# A nanobody against archaeal ribonuclease P protein component 2

The nanobody covers a patch of strands and adjoining loops on archaeal ribonuclease P protein component 2, where isoleucine side chains lie among lysines and an arginine. Such a surface offers both hydrophobic packing and polar partners.

Target sequence: MKKLPPALRKRKRYIAFEIIAIKKINSKDLIVAIRESLLSLFGDYFSADAEIWLEYFNGRQGILRCNHTALNKVKIALTLVGKVKDCKVIPLILGVSGTIKKCKRKYLRGVGNASSSNRI

Starting nanobody: QVQLQESGGGLVQAGGSLRLSCAASGGTFRLYVMGWFRQAPGKEREFVAASLALLDSTYYADSVRGRFTISRDNAKNTVYLEMNSLKPEDTAVYYCAAVNVTDTGDGEPEDFSFWGQGTQVTVSS

This is the structural model for those sequences.
Amino acid sequence: MKKLPPALRKRKRYIAFEIIAIKKINSKDLIVAIRESLLSLFGDYFSADAEIWLEYFNGRQGILRCNHTALNKVKIALTLVGKVKDCKVIPLILGVSGTIKKCKRKYLRGVGNASSSNRI
Amino acid sequence: QVQLQESGGGLVQAGGSLRLSCAASGGTFRLYVMGWFRQAPGKEREFVAASLALLDSTYYADSVRGRFTISRDNAKNTVYLEMNSLKPEDTAVYYCAAVNVTDTGDGEPEDFSFWGQGTQVTVSS
């Protein structure tokens, strides 16, 4: 039996996002809220299979890693986070890439490139 | 581009009440975190309260929680600080401040982009 081609193997995806809130959000609290959202929407199996990891977060912008097969569900779970602890939030997805470096360069303002010209 | 003007300061006896106003112009009011800071003589400027219309969110410093209320009138682009049960320790120049939601920080003065001129509040014992 032949091995799966590289394009069919599980791969990681990196979701660039921003959190709109009255103040910066603590990264530990954020990942808990994302995990709770994923669990609530899709159950324990999908939550574990998604293999989410917060690769970067400065309190306002970040990068969430997941398996490529879980990408759409993780995007939904992230978007539906309405509160982190006692702080109301609006998560915004800025883009998706296959590497952290590309994600920072293309989607995050003032990260990796140190340029304010990328702000909206 | 955002301009802020405070009003409503004055002299009040301890235990009294006062309402400050901050009129904002030159921006989309709904997209700004509007805050109140204060500075007593010889002290650093400190956070008092903030409001974000976009999320209907408010946040207070522990020293004023339960005594002060921040509110807003979106039609007038105005934010208010209702100060009750005033103490001599509340004596300060009160400043209105604003920052776009895309630039929010930890509530430190350097995290805010636009500032008013300040209004004096004096609480006599």

Residues are numbered sequentially along each chain, without an antibody numbering scheme. The nanobody begins with CDR2 and neighboring residues against the target's Ala21 to Lys23 and Lys88 to Ile90, while CDR3 reaches target Ile20, Ile22 to Lys24, and Arg60.

All structures and binding effects here are computed, and none is measured. Each design is made from the running best and compared with it, beginning with the starting nanobody.

## Leu55 to Arg

Leu55, in the binder's CDR2, packs against the target's Ala21, Lys88, Val89 and Ile90. Changing it to Arg is expected to reduce affinity greatly, and the complex has no reliable pose. Arginine is longer than leucine and positively charged, which probably suits neither the nonpolar contacts nor the nearby lysine.

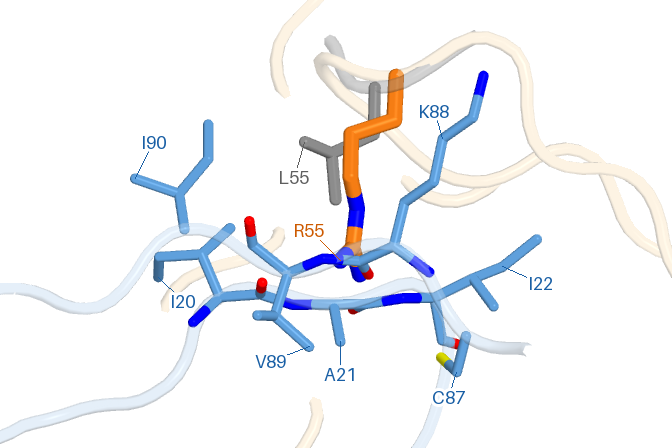
Leu55 to Arg, laid onto the earlier pose near target Ala21 and Lys88 to Ile90, with the old side chain gray, the new one orange and target residues blue. Throughout, dashed lines are the polar contacts of just the one model drawn; only those that persist from model to model count as bonds in the text.

## Asp56 to Leu and Thr102 to Tyr

The binder's Asp56, in CDR2, grazes target Lys88, while Thr102, in CDR3, has a backbone hydrogen bond with target Arg60. With Leu and Tyr in their places, computed binding goes down sharply and the placement becomes uncertain. Losing a negative charge near lysine could matter, as could adding a rigid ring, but the two effects cannot be separated.

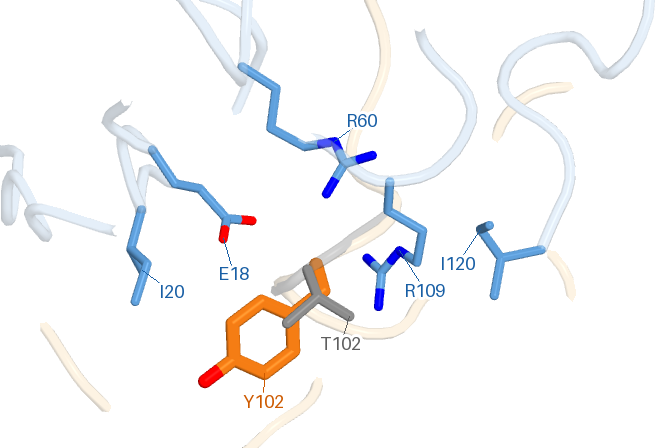
Thr102 to Tyr, with target Glu18, Ile20 and Arg60.

## Tyr59 to Val

Tyr59, at the end of the binder's CDR2, rests against target Lys23. The Val design comes out far behind in the prediction, with no dependable binding geometry. An aromatic ring can lie along a lysine's hydrocarbon stem, and valine may be too short to replace that contact.

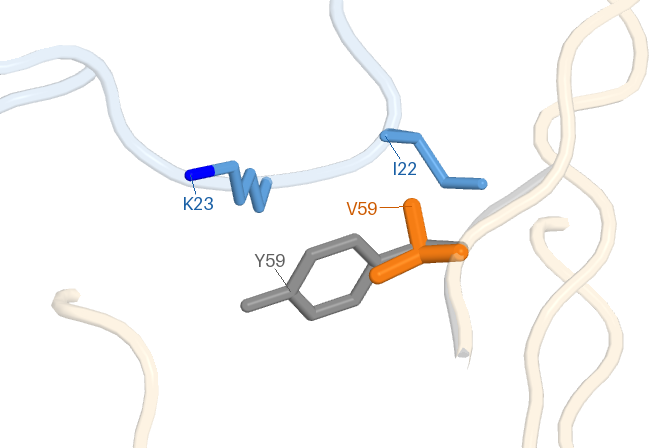
Tyr59 to Val, laid onto the earlier pose beside target Ile22 and Lys23.

## Ser57 to Met and Thr104 to Asp

Both binder residues touch target Ile22, Ser57 from CDR2 and Thr104 from CDR3, and Thr104 also meets target Lys23. Predicted affinity decreases steeply with Met and Asp, leaving the pose unresolved. Methionine may crowd the isoleucine, or aspartate may bring charge too close to it; either or both could be responsible.

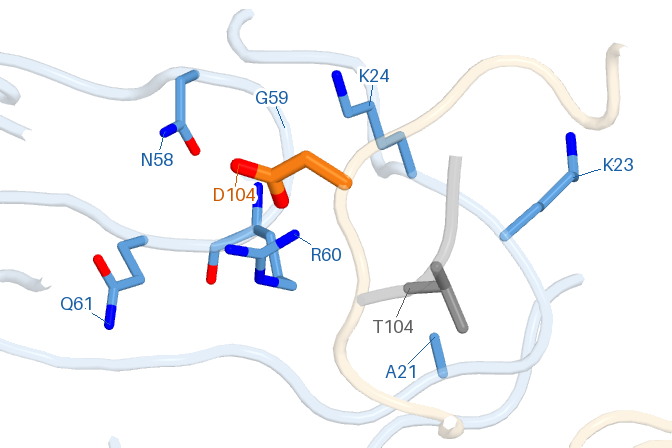
Thr104 to Asp, laid onto the earlier pose near target Lys23, Lys24 and Arg60.

## Ala50 to Leu

The methyl group of Ala50, at the start of the binder's CDR2, packs against target Ile22. With Leu here, predicted binding is much reduced and no trustworthy complex emerges. Although leucine is hydrophobic, its three extra carbons probably need room that the isoleucine already occupies.

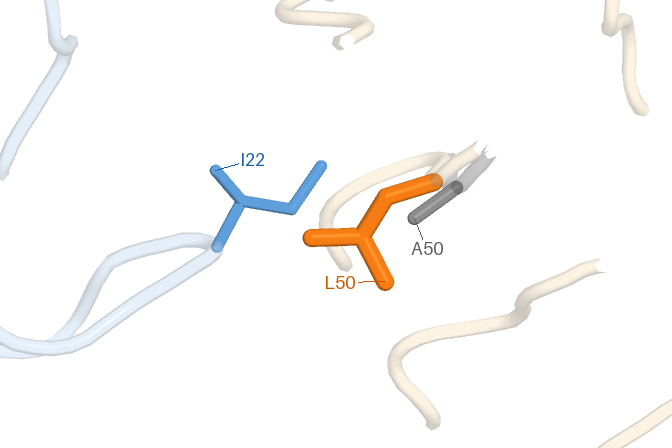
Ala50 to Leu, laid onto the earlier pose beside target Ile22.

## Leu55 to Phe

This design puts Phe in place of the binder's Leu55, which lies against target Ala21 and Lys88 to Ile90. Computed binding goes down a long way, and the nanobody finds no convincing position. Since phenylalanine is also nonpolar, the result suggests that size and shape matter here as well as hydrophobicity.

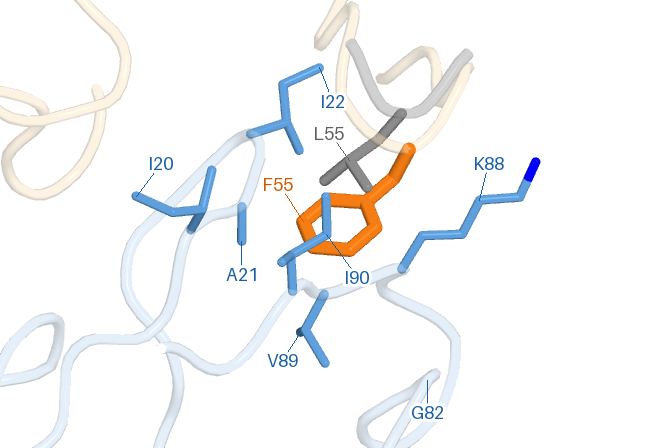
Leu55 to Phe, laid onto the earlier pose near target Ala21 and Lys88 to Ile90.

## Ser51 to Gln

Ser51, in the binder's CDR2, makes only glancing contact with target Ile22. Gln is expected to reduce affinity substantially, and the modelled pose is unreliable. So slight a contact does not explain the loss, though a longer side chain might disturb the loop itself.

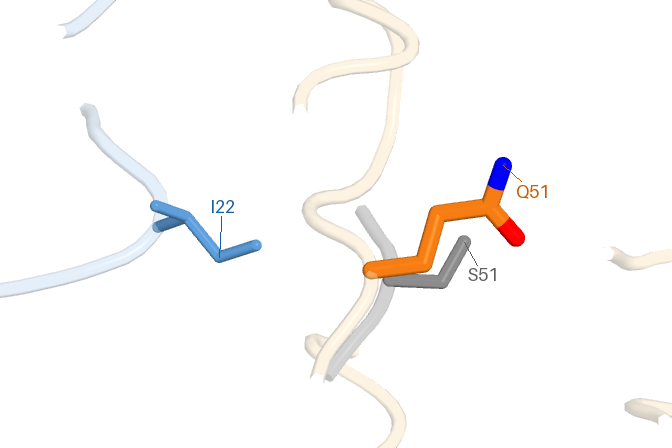
Ser51 to Gln, laid onto the earlier pose near target Ile22.

## Ser57 to Pro

The binder's Ser57, which sits against target Ile22, now changes alone to Pro. The design falls far behind in the prediction and lacks a settled pose. Proline restricts the backbone and removes its amide hydrogen, so it may distort CDR2. Like the earlier methionine, it also removes a small polar side chain.

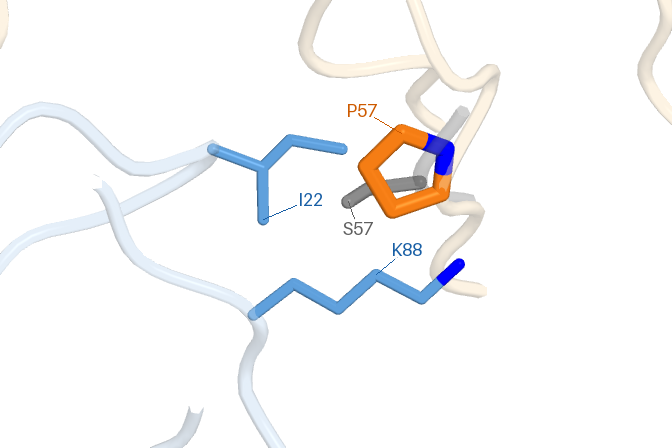
Ser57 to Pro, laid onto the earlier pose with target Ile22 and Lys88.

## Leu55 to Tyr

Tyr replaces the binder's Leu55 at its contact with target Ala21, Lys88, Val89 and Ile90. Predicted affinity decreases greatly, with no credible arrangement of the two proteins. Tyrosine and phenylalanine share a broad, flat ring, and arginine is also larger than leucine, so the site appears to favor leucine's compact, branched shape.

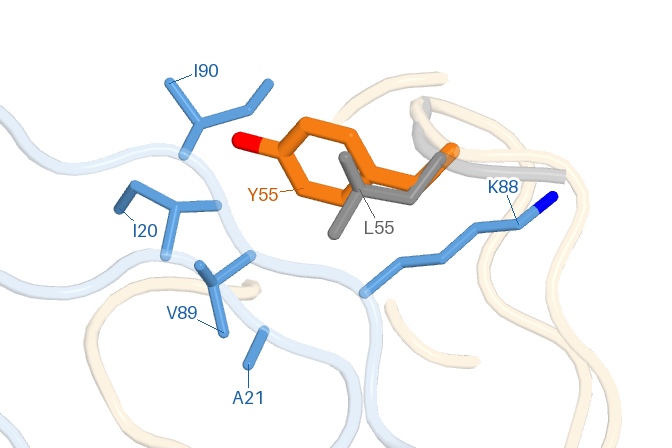
Leu55 to Tyr, laid onto the earlier pose near target Ala21 and Lys88 to Ile90.

## Leu52 to Ile

Leu52, in the binder's CDR2, packs against target Ala21 and Ile22. Its isomer Ile leaves predicted binding severely reduced and the pose in doubt. Isoleucine branches one carbon closer to the backbone, which may spoil the packing or the loop's conformation despite an unchanged volume.

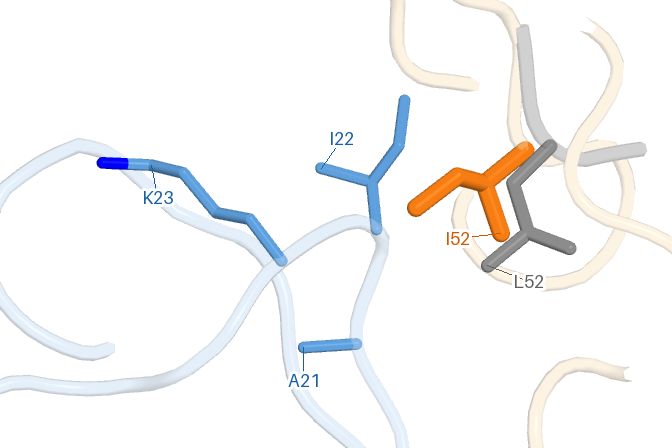
Leu52 to Ile, laid onto the earlier pose beside target Ala21 to Lys23.

## Leu54 to Trp and Gly105 to Tyr

The binder's Leu54, in CDR2, touches target Ile90, and Gly105, in CDR3, forms a hydrogen bond with target Lys24, backbone to backbone. With Trp and Tyr, computed binding goes down heavily and no pose can be trusted. Either ring could obstruct a close approach, and replacing glycine also limits the shapes available to the backbone.

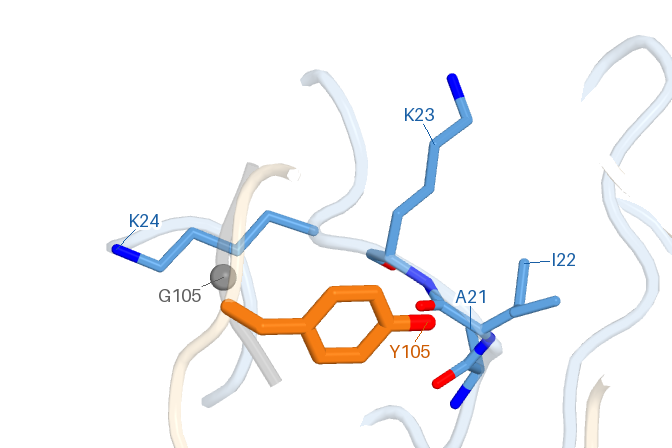
Gly105 to Tyr, laid onto the earlier pose beside target Ala21 to Lys24.

## Thr102 to Arg

The binder's Thr102, with its backbone hydrogen bond to target Arg60, changes alone to Arg. Predicted binding is improved, and this design becomes the running best.

Arg102 keeps the hydrogen bond, packs against target Glu18 and forms a salt bridge with it. The likely advantage is a long, flexible side chain that carries positive charge to an acidic strand residue. Neither threonine nor the earlier tyrosine can supply that charge.

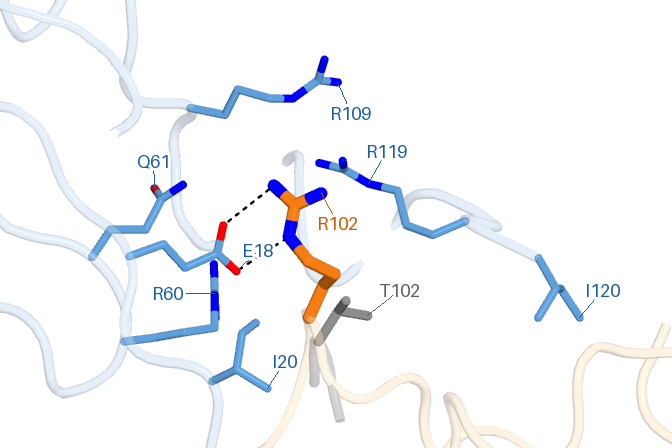
Thr102 to Arg, with target Glu18, Ile20 and Arg60.

## Leu55 to Gln and Gly105 to Lys

Gln replaces the binder's Leu55, which packs against target Ala21 and Lys88 to Ile90, and Lys replaces Gly105, whose backbone bonds to target Lys24. The pair comes out far behind in the prediction, without a well-defined pose. Glutamine brings polarity to a hydrophobic contact, and lysine adds positive charge near target lysines. Both are plausible costs, but neither is isolated.

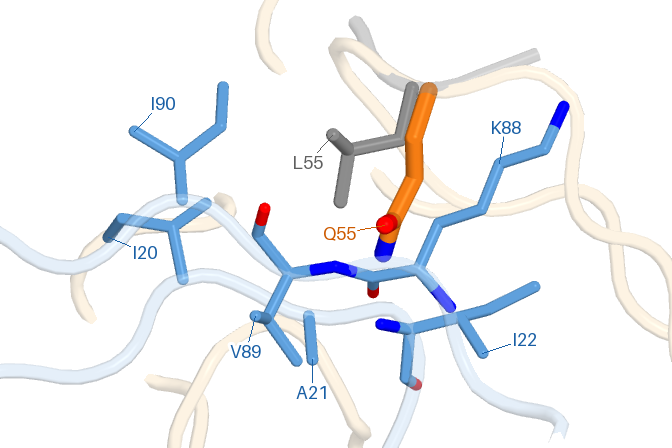
Leu55 to Gln, laid onto the earlier pose near target Ala21 and Lys88 to Ile90.

## Asp103 to Gly and Thr104 to Ala

In the binder's CDR3, Asp103 brushes target Arg60, Ala114 and Ser115, while Thr104 packs against target Ile22. Changing them to Gly and Ala is expected to enhance affinity, and both join Arg102 in the running best.

Gly103 has no persistent target contact, and Ala104 only skims target Ala21, Ile22, Lys24 and Arg60. Elsewhere, binder Tyr59 now packs against target Lys23, binder Arg102 against target Ile20, and binder Asp106 against target Lys24, while binder Leu52 loses target Ala21. Smaller residues may let the loop settle so that its other side chains fit better, although neither change can take the credit alone.

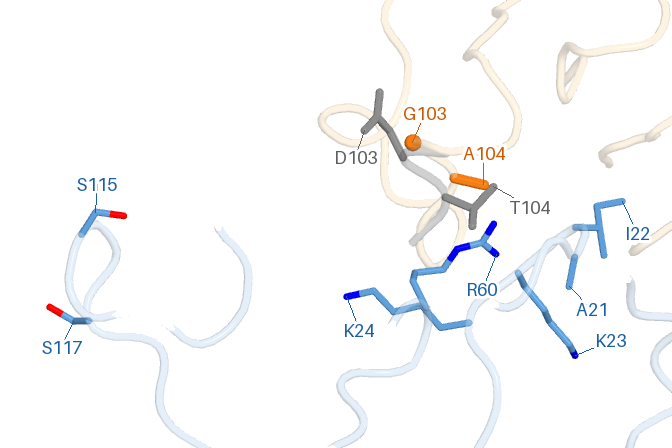
Asp103 to Gly and Thr104 to Ala, with target Ala21 to Lys24, Arg60 and Ser115.

## Tyr59 to Phe and Gly105 to Ser

The binder's Tyr59, lying against target Lys23, changes to Phe, and Gly105, backbone-bonded to target Lys24, changes to Ser. Predicted affinity decreases markedly, and the binding geometry is uncertain. The tyrosine hydroxyl may matter, or position 105 may have no room for a side chain. Every design that replaces Gly105 carries a second change, so a need for glycine remains a suggestion.

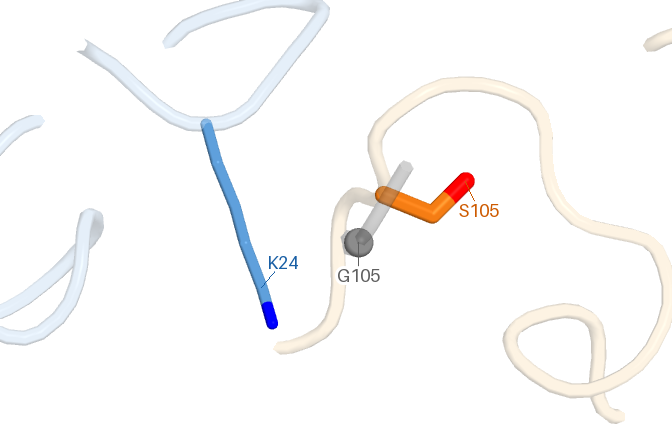
Gly105 to Ser, beside target Lys24.

## Arg102 to Thr

The binder's Arg102 forms a salt bridge with target Glu18 and packs against target Ile20, but also lies near the like charge of target Arg109. Returning it to Thr makes computed binding go down sharply, so Arg102 stays.

Threonine has only the backbone hydrogen bond to target Arg60. The salt bridge and packing apparently outweigh any repulsion, and arginine is now favored over threonine in two different versions of the loop.

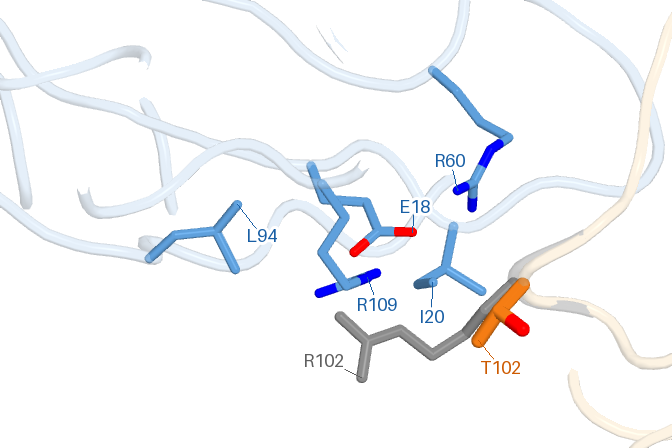
Arg102 to Thr, with target Glu18, Ile20, Arg60 and Arg109.

## Leu55 to Asn and Asp106 to Leu

In the running best, binder Leu55 packs against target Lys88 to Ile90, and Asp106, in CDR3, against target Lys24. With Asn and Leu respectively, predicted binding is greatly reduced and the nanobody cannot be placed with confidence. The design gives up both a hydrophobic contact and a negative charge beside lysine, and either loss could account for the result.

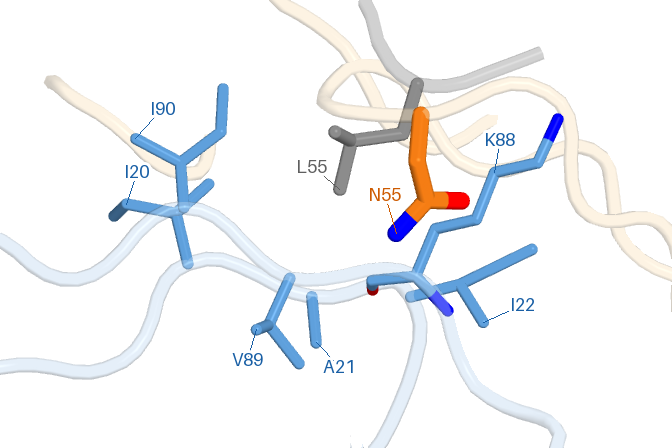
Leu55 to Asn, laid onto the earlier pose near target Lys88 to Ile90.

## Gly107 to Leu

Gly107, in the binder's CDR3, has no lasting contact with the target. The Leu design comes out ahead in the prediction and becomes the running best.

Leu107 packs against target Lys23, and the pose shifts. Binder Leu52 regains target Ala21, binder Leu55 reaches target Ile20, and binder Asp56 gains a backbone hydrogen bond with target Lys88, while binder Arg102 loses its packing on target Ile20. Leucine probably fills free space along the lysine's nonpolar stem, though the rearranged contacts may share in the gain.

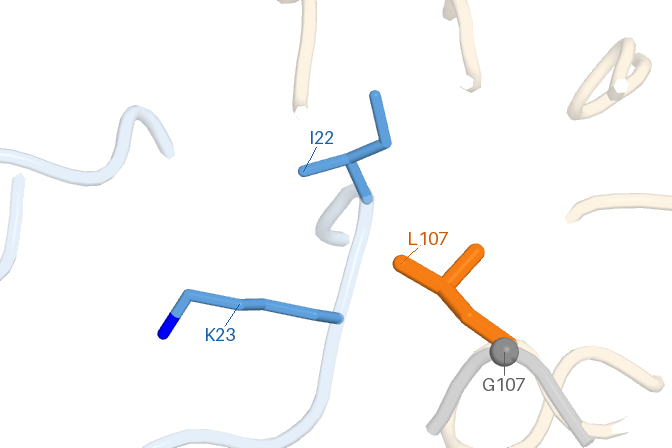
Gly107 to Leu, with the old binder laid onto the new pose beside target Ile22 and Lys23.

## The resulting nanobody

The best design overall carries four changes, all in CDR3: Thr102 to Arg, Asp103 to Gly, Thr104 to Ala and Gly107 to Leu. Its predicted binding is greatly improved over the start, and its interface is modelled with confidence.

Final nanobody: QVQLQESGGGLVQAGGSLRLSCAASGGTFRLYVMGWFRQAPGKEREFVAASLALLDSTYYADSVRGRFTISRDNAKNTVYLEMNSLKPEDTAVYYCAAVNVRGAGDLEPEDFSFWGQGTQVTVSS

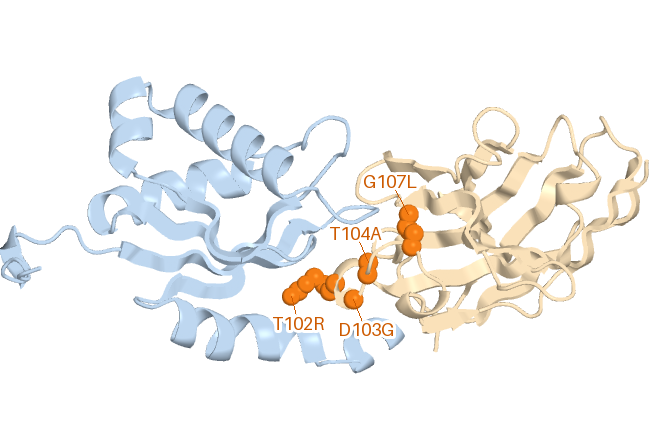
The whole final complex, with the target pale blue, the binder pale orange and the side chains that differ from the start as orange spheres.

## What this target wants from a binder

The predictions favor a closely fitted, largely hydrophobic CDR2. Binder Ala50, Leu52, Ser57 and Tyr59 surround target Ile22, with the tyrosine also against target Lys23. Binder Leu54 covers target Ile90, and Leu55 spans target Ile20 and Lys88 to Ile90. Small side chains appear to suit positions 50, 51 and 57, leucine suits 52 and 55, and tyrosine suits 59.

In CDR3, the predictions favor Arg102 for its salt bridge to target Glu18, the small pair Gly103 and Ala104, and a hydrophobic Leu107 against target Lys23. In the final model, binder Ala104 and Gly105 make backbone hydrogen bonds with target Arg60, and binder Asp106 bonds to the backbone of target Lys24. Binder Val101 covers target Ile20, Arg102 also touches target Leu92, and Tyr32 and Asn100 meet target Ile120.

The predictions argue against added bulk at binder positions 50 and 51, isoleucine at 52, arginine or aromatic rings at 55, proline at 57, and valine at 59. More tentatively, since the evidence comes from paired changes, they discourage polar amides at 55 and any side chain at 105. On this surface they favor preserving the CDR2 fit and adding contacts from CDR3.